# Mutating a minibinder against PANL56

The target is PANL56: MSGTRPRPRTLPHTDKSMYKYSLRRDIFVLTIKLMELEYDPNKRDKTLTERGLDFARAVEVFAGHHFTLEDTREDYVESRYITVGTLDGRMIVMVWTPRGEARRIISMRKANDREQARYAHRLG

The starting design is a 65-residue minibinder: NMTLEEALKELERELKKHPFSEKNKEKVIEEWVKQAAVIQERFGPGELTITMRKDGSVKAKFEPQ

The site combines an exposed strand, within target residues 26–34, with a helical surface carrying target R57, V59, E60 and A63. The binder's first strand pairs with the exposed strand through backbone hydrogen bonds, while its second helix covers the hydrophobic side chains of target F28, L30, I32 and L34.

All structures and binding effects described here are computed predictions, not experimental measurements. Each round mutates the best design so far, the incumbent, and is judged against it. Residues belong to the binder unless marked as the target's.

## Round 1: W32V, Q40A, I50V

For the W32V, Q40A, I50V variant, predicted binding stays about the same. V32 trades target F28 for target I32, and A40 loses glutamine's hydrogen bond to the target M35 backbone. New contacts, A36 with target L34 and T51 with target I27, may compensate. The starting design remains the incumbent.

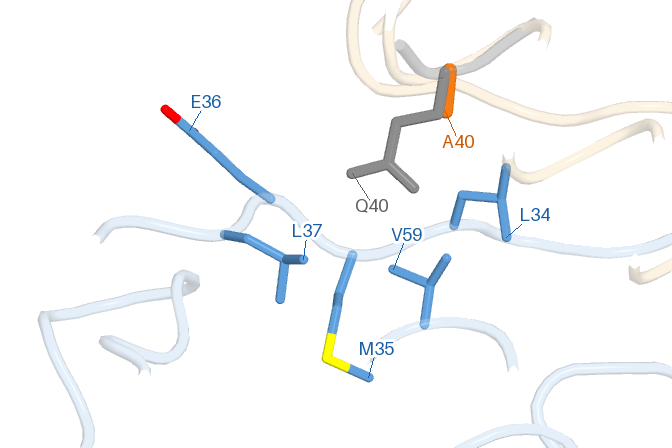
Q40A, with the old side chain gray, the new one orange, and target residues including L34 and M35 blue. Only one of the repeated predictions is pictured each time, with dashes for its possible hydrogen bonds; the description keeps to bonds found in a majority of the models.

## Round 2: Q40F

As for Q40F, the binder ends up with weaker predicted binding. The variant cannot be placed reliably, so its contacts are unknown, although phenylalanine has no polar group to offer the target M35 backbone.

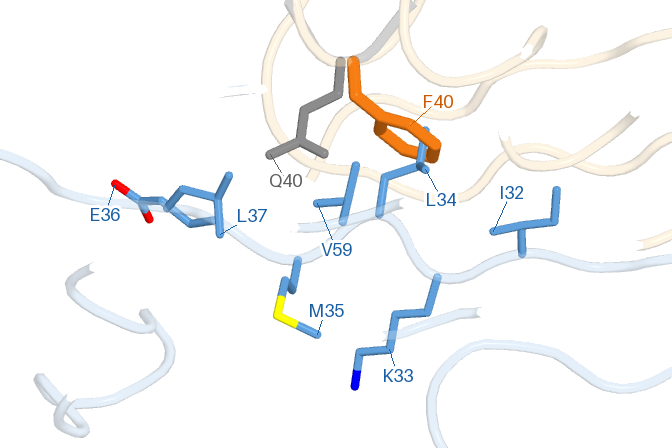
Q40F laid onto the earlier pose, beside target L34, M35 and V59.

## Round 3: F20M, Q40I, T49R

Versus the incumbent, F20M with Q40I and T49R is predicted to bind far worse. The mutations replace the ring lying against target L23 and F28 and remove the amide at position 40. No dependable complex emerges to show which change matters.

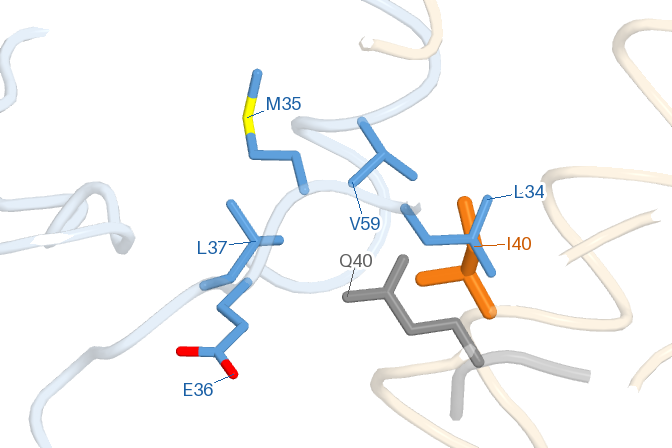
Q40I near target L34, M35 and V59.

## Round 4: K25P, Q35H, E41R

According to the prediction, the K25P, Q35H, E41R variant binds better than the incumbent. Where E41 forms a salt bridge with target R44, R41 forms one with target E60, despite the nearby positive charge of target R57. P25 gives up a hydrogen bond to target Y21, and position 35 makes no lasting contact either way. The new charge pair may help, but its effect is not isolated. All three mutations are carried forward.

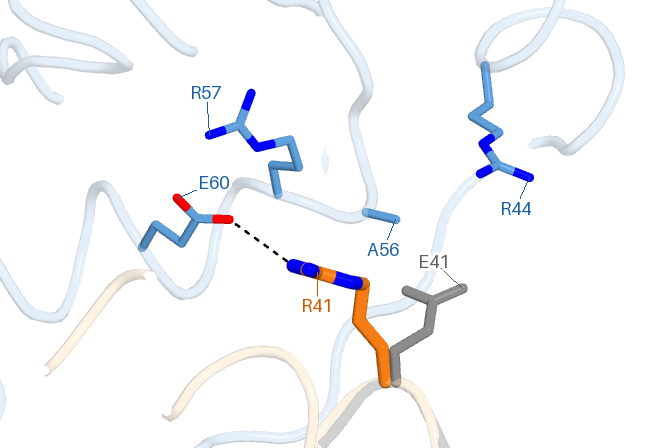
E41R among target R44, A56, R57 and E60.

## Round 5: W32F, Q40R, P45N

Should W32F, Q40R and P45N be adopted, the target is expected to be held far more weakly. Each alters a contact residue: W32 covers target F28 and L30, Q40 bonds to target M35, and P45 rests against target M35 and E36. Without a trustworthy model of the complex, the cause remains open.

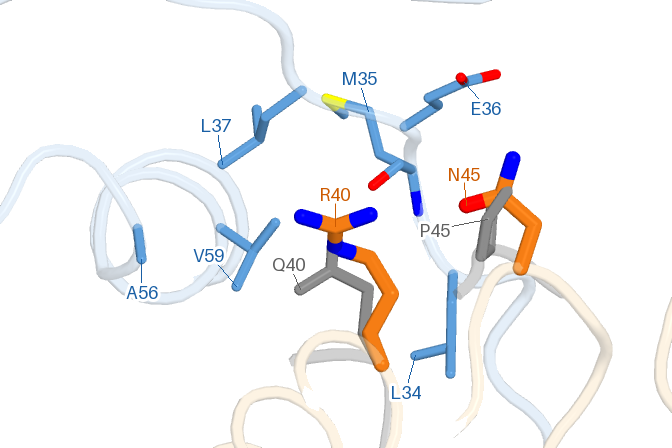
Q40R and P45N beside target L34, M35 and E36.

## Round 6: V33R, I50V, M52V

Put simply, V33R, I50V and M52V are predicted to make the binder stick far less tightly. R33 adds a salt bridge to target D15 and a hydrogen bond to the target F62 backbone, while V50 loses side-chain contact with target L30. Placing a charge against hydrophobic target I32 and A63 may cost more than the new bonds repay.

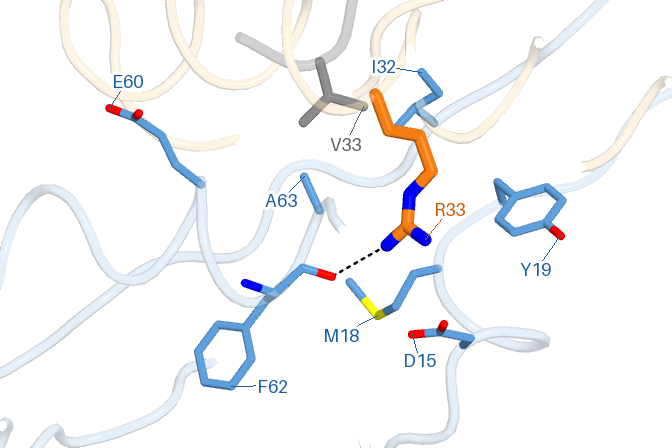
V33R among target D15, Y19, I32, F62 and A63.

## Round 7: Q40I, T49F, I50V

For the Q40I, T49F, I50V variant, modelled binding deteriorates sharply. F49 gains contact with target T31, but I40 cannot hydrogen-bond to target M35, and G46 loses its backbone bond to target L34. This end of the strand pairing may be loosening.

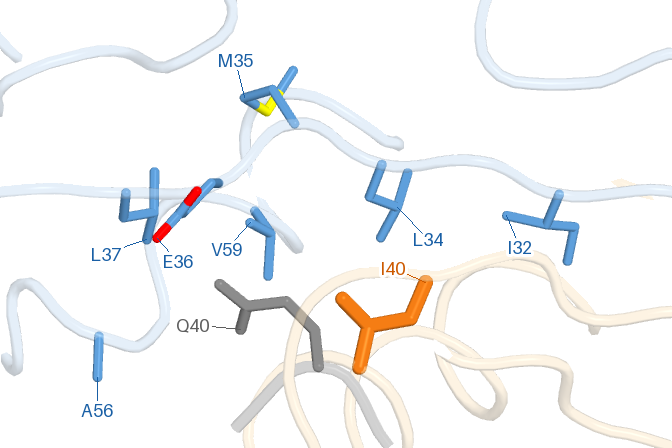
Q40I beside target I32, L34 and M35.

## Round 8: F62M

With F62M, the binder ends up with about the same predicted affinity. Methionine settles against target L34, which phenylalanine only grazes, but the added contact brings no evident benefit. The mutation is not kept.

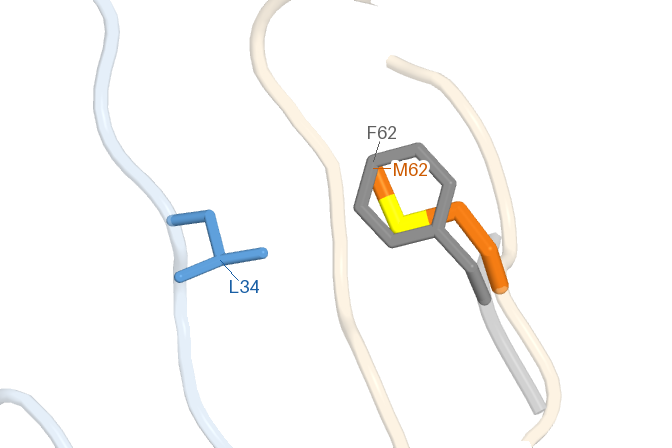
The binder's F62M next to target L34.

## Round 9: F20L, V33I, Q40W

Against the incumbent, F20L with V33I and Q40W is computed to bind better. L20 keeps target F28 but releases target L23. The larger I33 reaches beyond target A63 to target T14, Y19 and I32. W40, whose ring NH can donate a hydrogen bond, retains the bond to target M35 and spreads onto target M18, F62 and A63. Broader hydrophobic coverage may explain the gain, and all three mutations enter the incumbent.

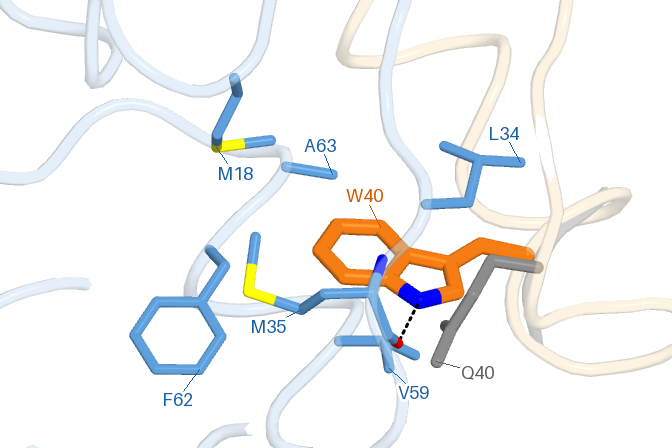
Q40W among target M18, L34, M35 and F62, with the old binder laid onto the new pose.

## Round 10: L20S, I50F, R53E

The prediction has the L20S, I50F, R53E variant binding much like the incumbent. S20 leaves target F28, and E53 largely withdraws from target I27. F50 keeps its backbone bond while shifting its side-chain contact from target L30 to I32. A new hydrogen bond from T49 to target T31 may offset the losses. The incumbent stands.

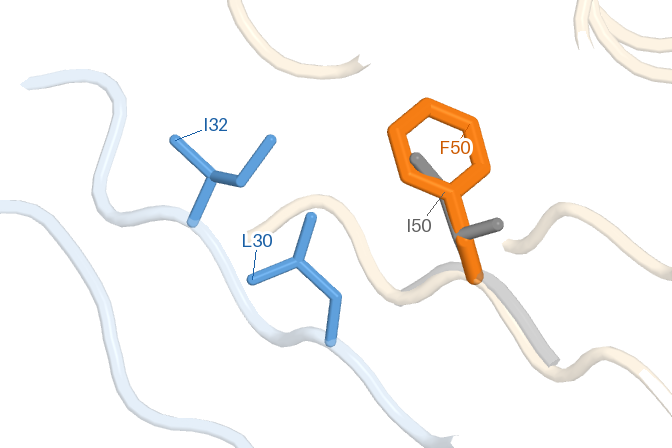
I50F beside target L30 and I32.

## Round 11: E30K, I33P, W40V

If E30K, I33P and W40V are adopted, the predicted hold on the target is far weaker. V40 retains only target L34, P33 loses target T14, Y19 and I32, and K30 makes no steady contact. Proline, lacking a backbone NH, may also distort the middle of the helix.

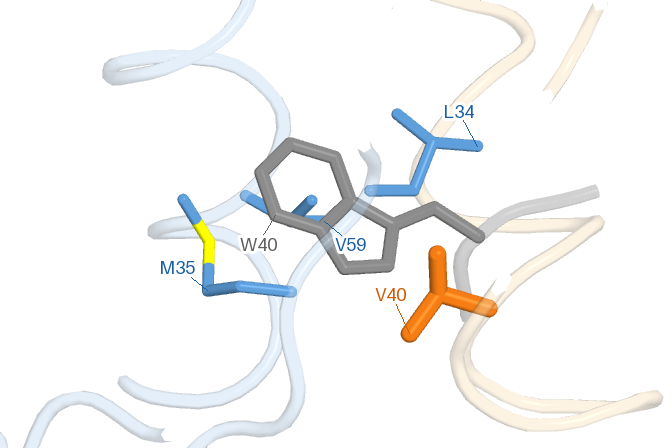
W40V near target L34, M35 and V59, with the old binder laid onto the new pose.

## Round 12: P25L, K34I, I50S

In short, P25L, K34I and I50S make the modelled binder stick much less tightly. L25 gains target F28, but I34 leaves target G64, and S50 keeps only its backbone bond to target L30. W40 also loses part of its patch. Small, polar serine plausibly covers this hydrophobic strand poorly.

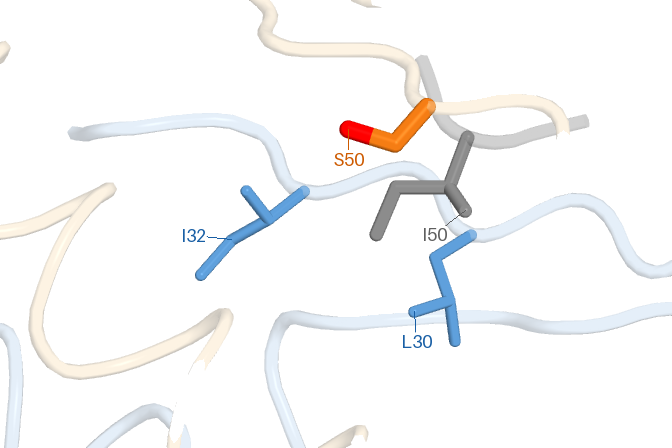
I50S beside target L30 and I32.

## Round 13: P25E, R41A, G46H

For the P25E, R41A, G46H variant, predicted binding falls steeply. E25 hydrogen-bonds to target Y21, but A41 cannot keep the salt bridge to target E60, and H46 loses glycine's backbone bond to target L34. W40's bond to target M35 disappears too. Any of these losses could contribute.

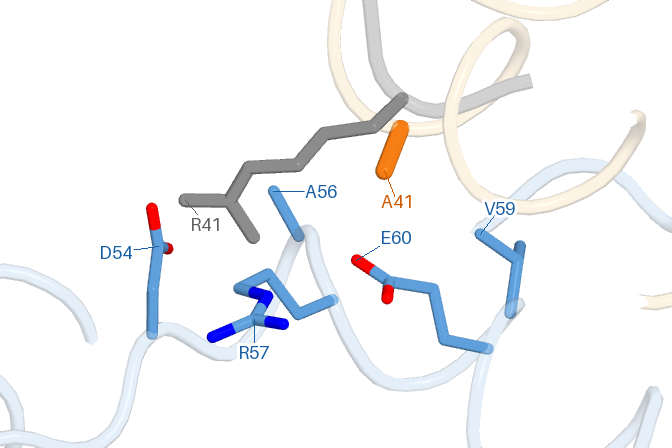
R41A near target R57 and E60.

## Round 14: W40L

As for W40L, the binder ends up binding far worse in the prediction. Leucine touches only target L34, forfeiting tryptophan's wider contacts and its hydrogen bond to target M35. This single mutation suggests that hydrophobic character alone is not enough here.

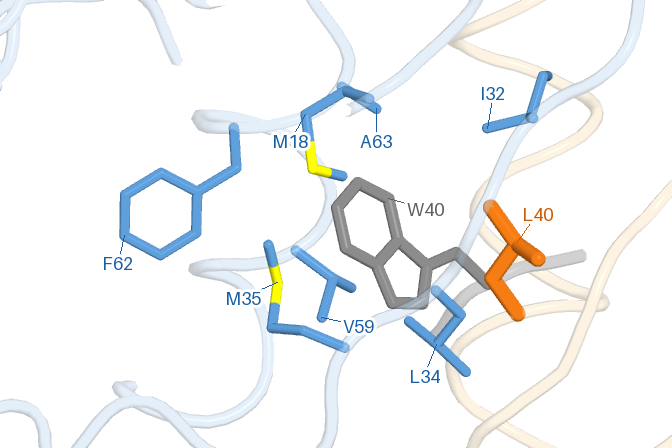
W40L among target M18, L34, M35, V59 and F62.

## Round 15: E30D, G46Y, E47D

Versus the incumbent, E30D with G46Y and E47D is expected to bind far worse. In the incumbent, G46 pairs with target L34 and E47 lies against target T31. The variant has no reliable placement, so disruption of that pairing by bulky tyrosine is only a conjecture.

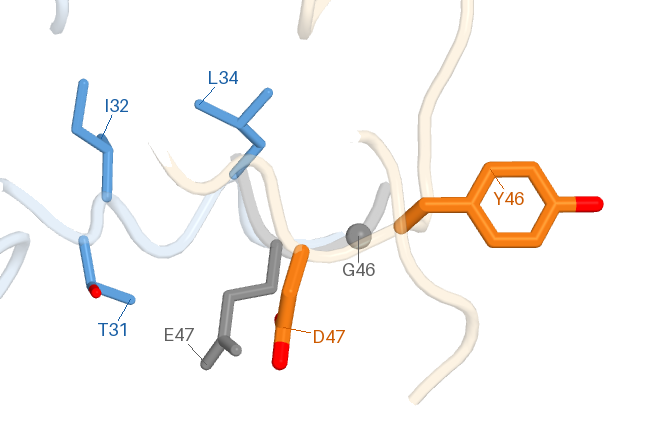
E47D and G46Y laid onto the earlier pose, beside target T31, I32 and L34.

## Round 16: E30Q, E47V, F62G

According to the prediction, the E30Q, E47V, F62G variant binds far worse than the incumbent. Q30 gains a hydrogen bond to target Y19, but V47 only brushes target T31, G62 leaves target L34, and W40 loses target M18 and M35. Removing the ring at position 62 may deprive the binder's fold of support.

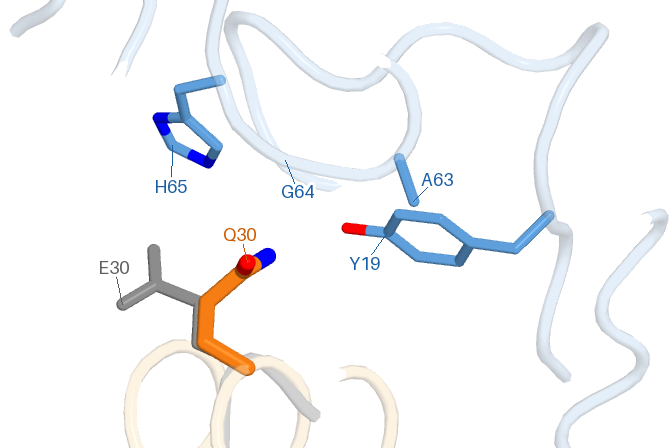
E30Q near target Y19 and H65, with the old binder laid onto the new pose.

## Round 17: W40Q

Should W40Q be adopted, the target is predicted to be held more tightly. Glutamine covers less surface, yet keeps target L34 and V59 and the hydrogen bond to target M35. Elsewhere, I33 trades target I32 for E60, and K34 gains a salt bridge to target D88 while approaching the like-charged target R57. The slimmer side chain may let the helix seat more favorably.

W40Q is kept. Because it reverses Q40W, the gain in round 9 appears to come from F20L, V33I or both.

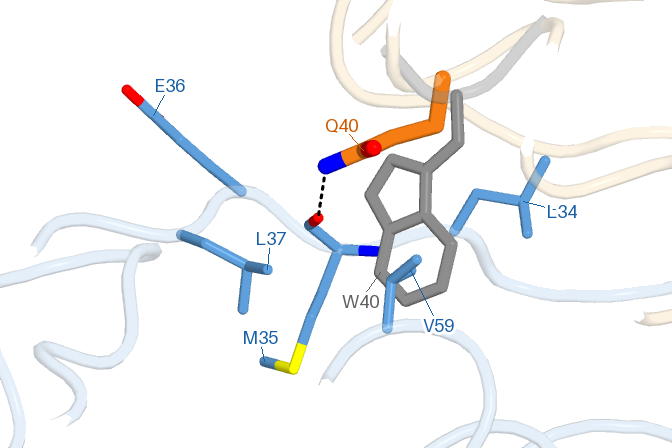
W40Q beside target L34, M35 and V59, with the old binder laid onto the new pose.

## Round 18: E26D, I33E, I50V

Put simply, E26D, I33E and I50V are expected to make the binder stick far less tightly. No convincing bound arrangement is found. Since I33 touches target Y19, E60 and A63, glutamate there might suffer both burial and charge repulsion, though the other mutations may contribute.

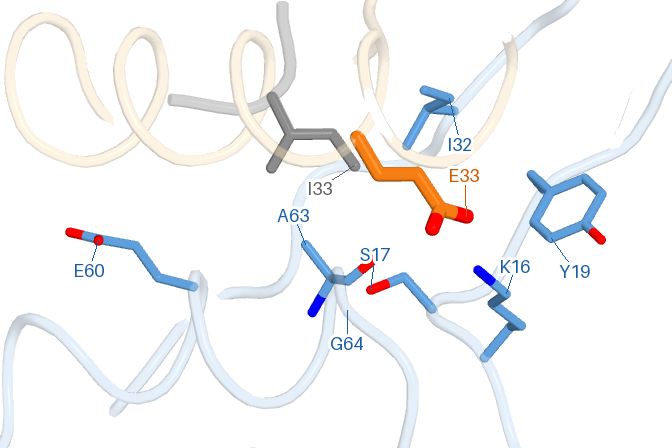
I33E among target Y19, I32, E60 and A63.

## The final design

The best design comes from round 17. It carries F20L, K25P, V33I, Q35H and E41R, and is predicted to bind far better than the start, with a confidently modelled interface.

Its sequence is: NMTLEEALKELERELKKHPLSEKNPEKVIEEWIKHAAVIQRRFGPGELTITMRKDGSVKAKFEPQ

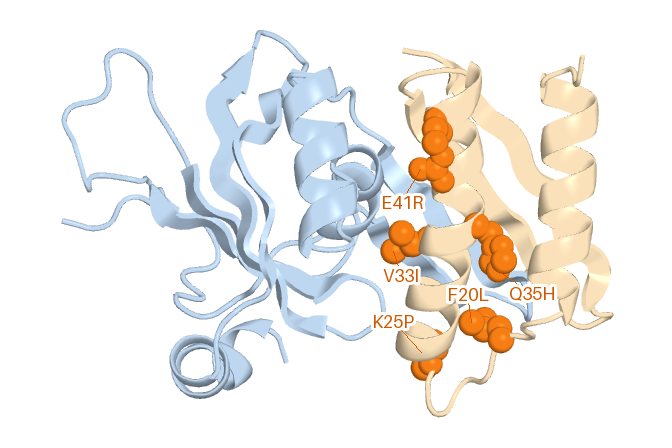
The final complex, with the target pale blue, the binder pale orange, and side chains that differ from the start as orange spheres.

## What PANL56 wants from a binder

The predictions favor an intact strand pairing, with G46, L48, I50, M52 and K54 bonded to the backbone of target L34, I32, L30, F28 and D26. Glycine is the safest choice at 46. Position 50 seems to suit a large hydrophobic residue: isoleucine and phenylalanine are accommodated, whereas valine and serine appear mostly in poorer combinations.

Beside the strand, the favored design sets hydrophobic L20, I29, W32 and I33 over target Y19, Y21, F28, L30 and A63, and pairs K34 with target D88. R41 belongs to a favorable combination, although its salt bridge is not prominent in the final model.

At position 40, the predictions prefer glutamine, then tryptophan, both able to touch target L34 and V59 while hydrogen-bonding to target M35. Alanine is tolerated in one combination, so that bond is not indispensable. The clearest residues to avoid are phenylalanine and leucine at 40, each tested alone. Charge or proline at 33, bulk at 46 and glycine at 62 are also disfavored, though only alongside other mutations.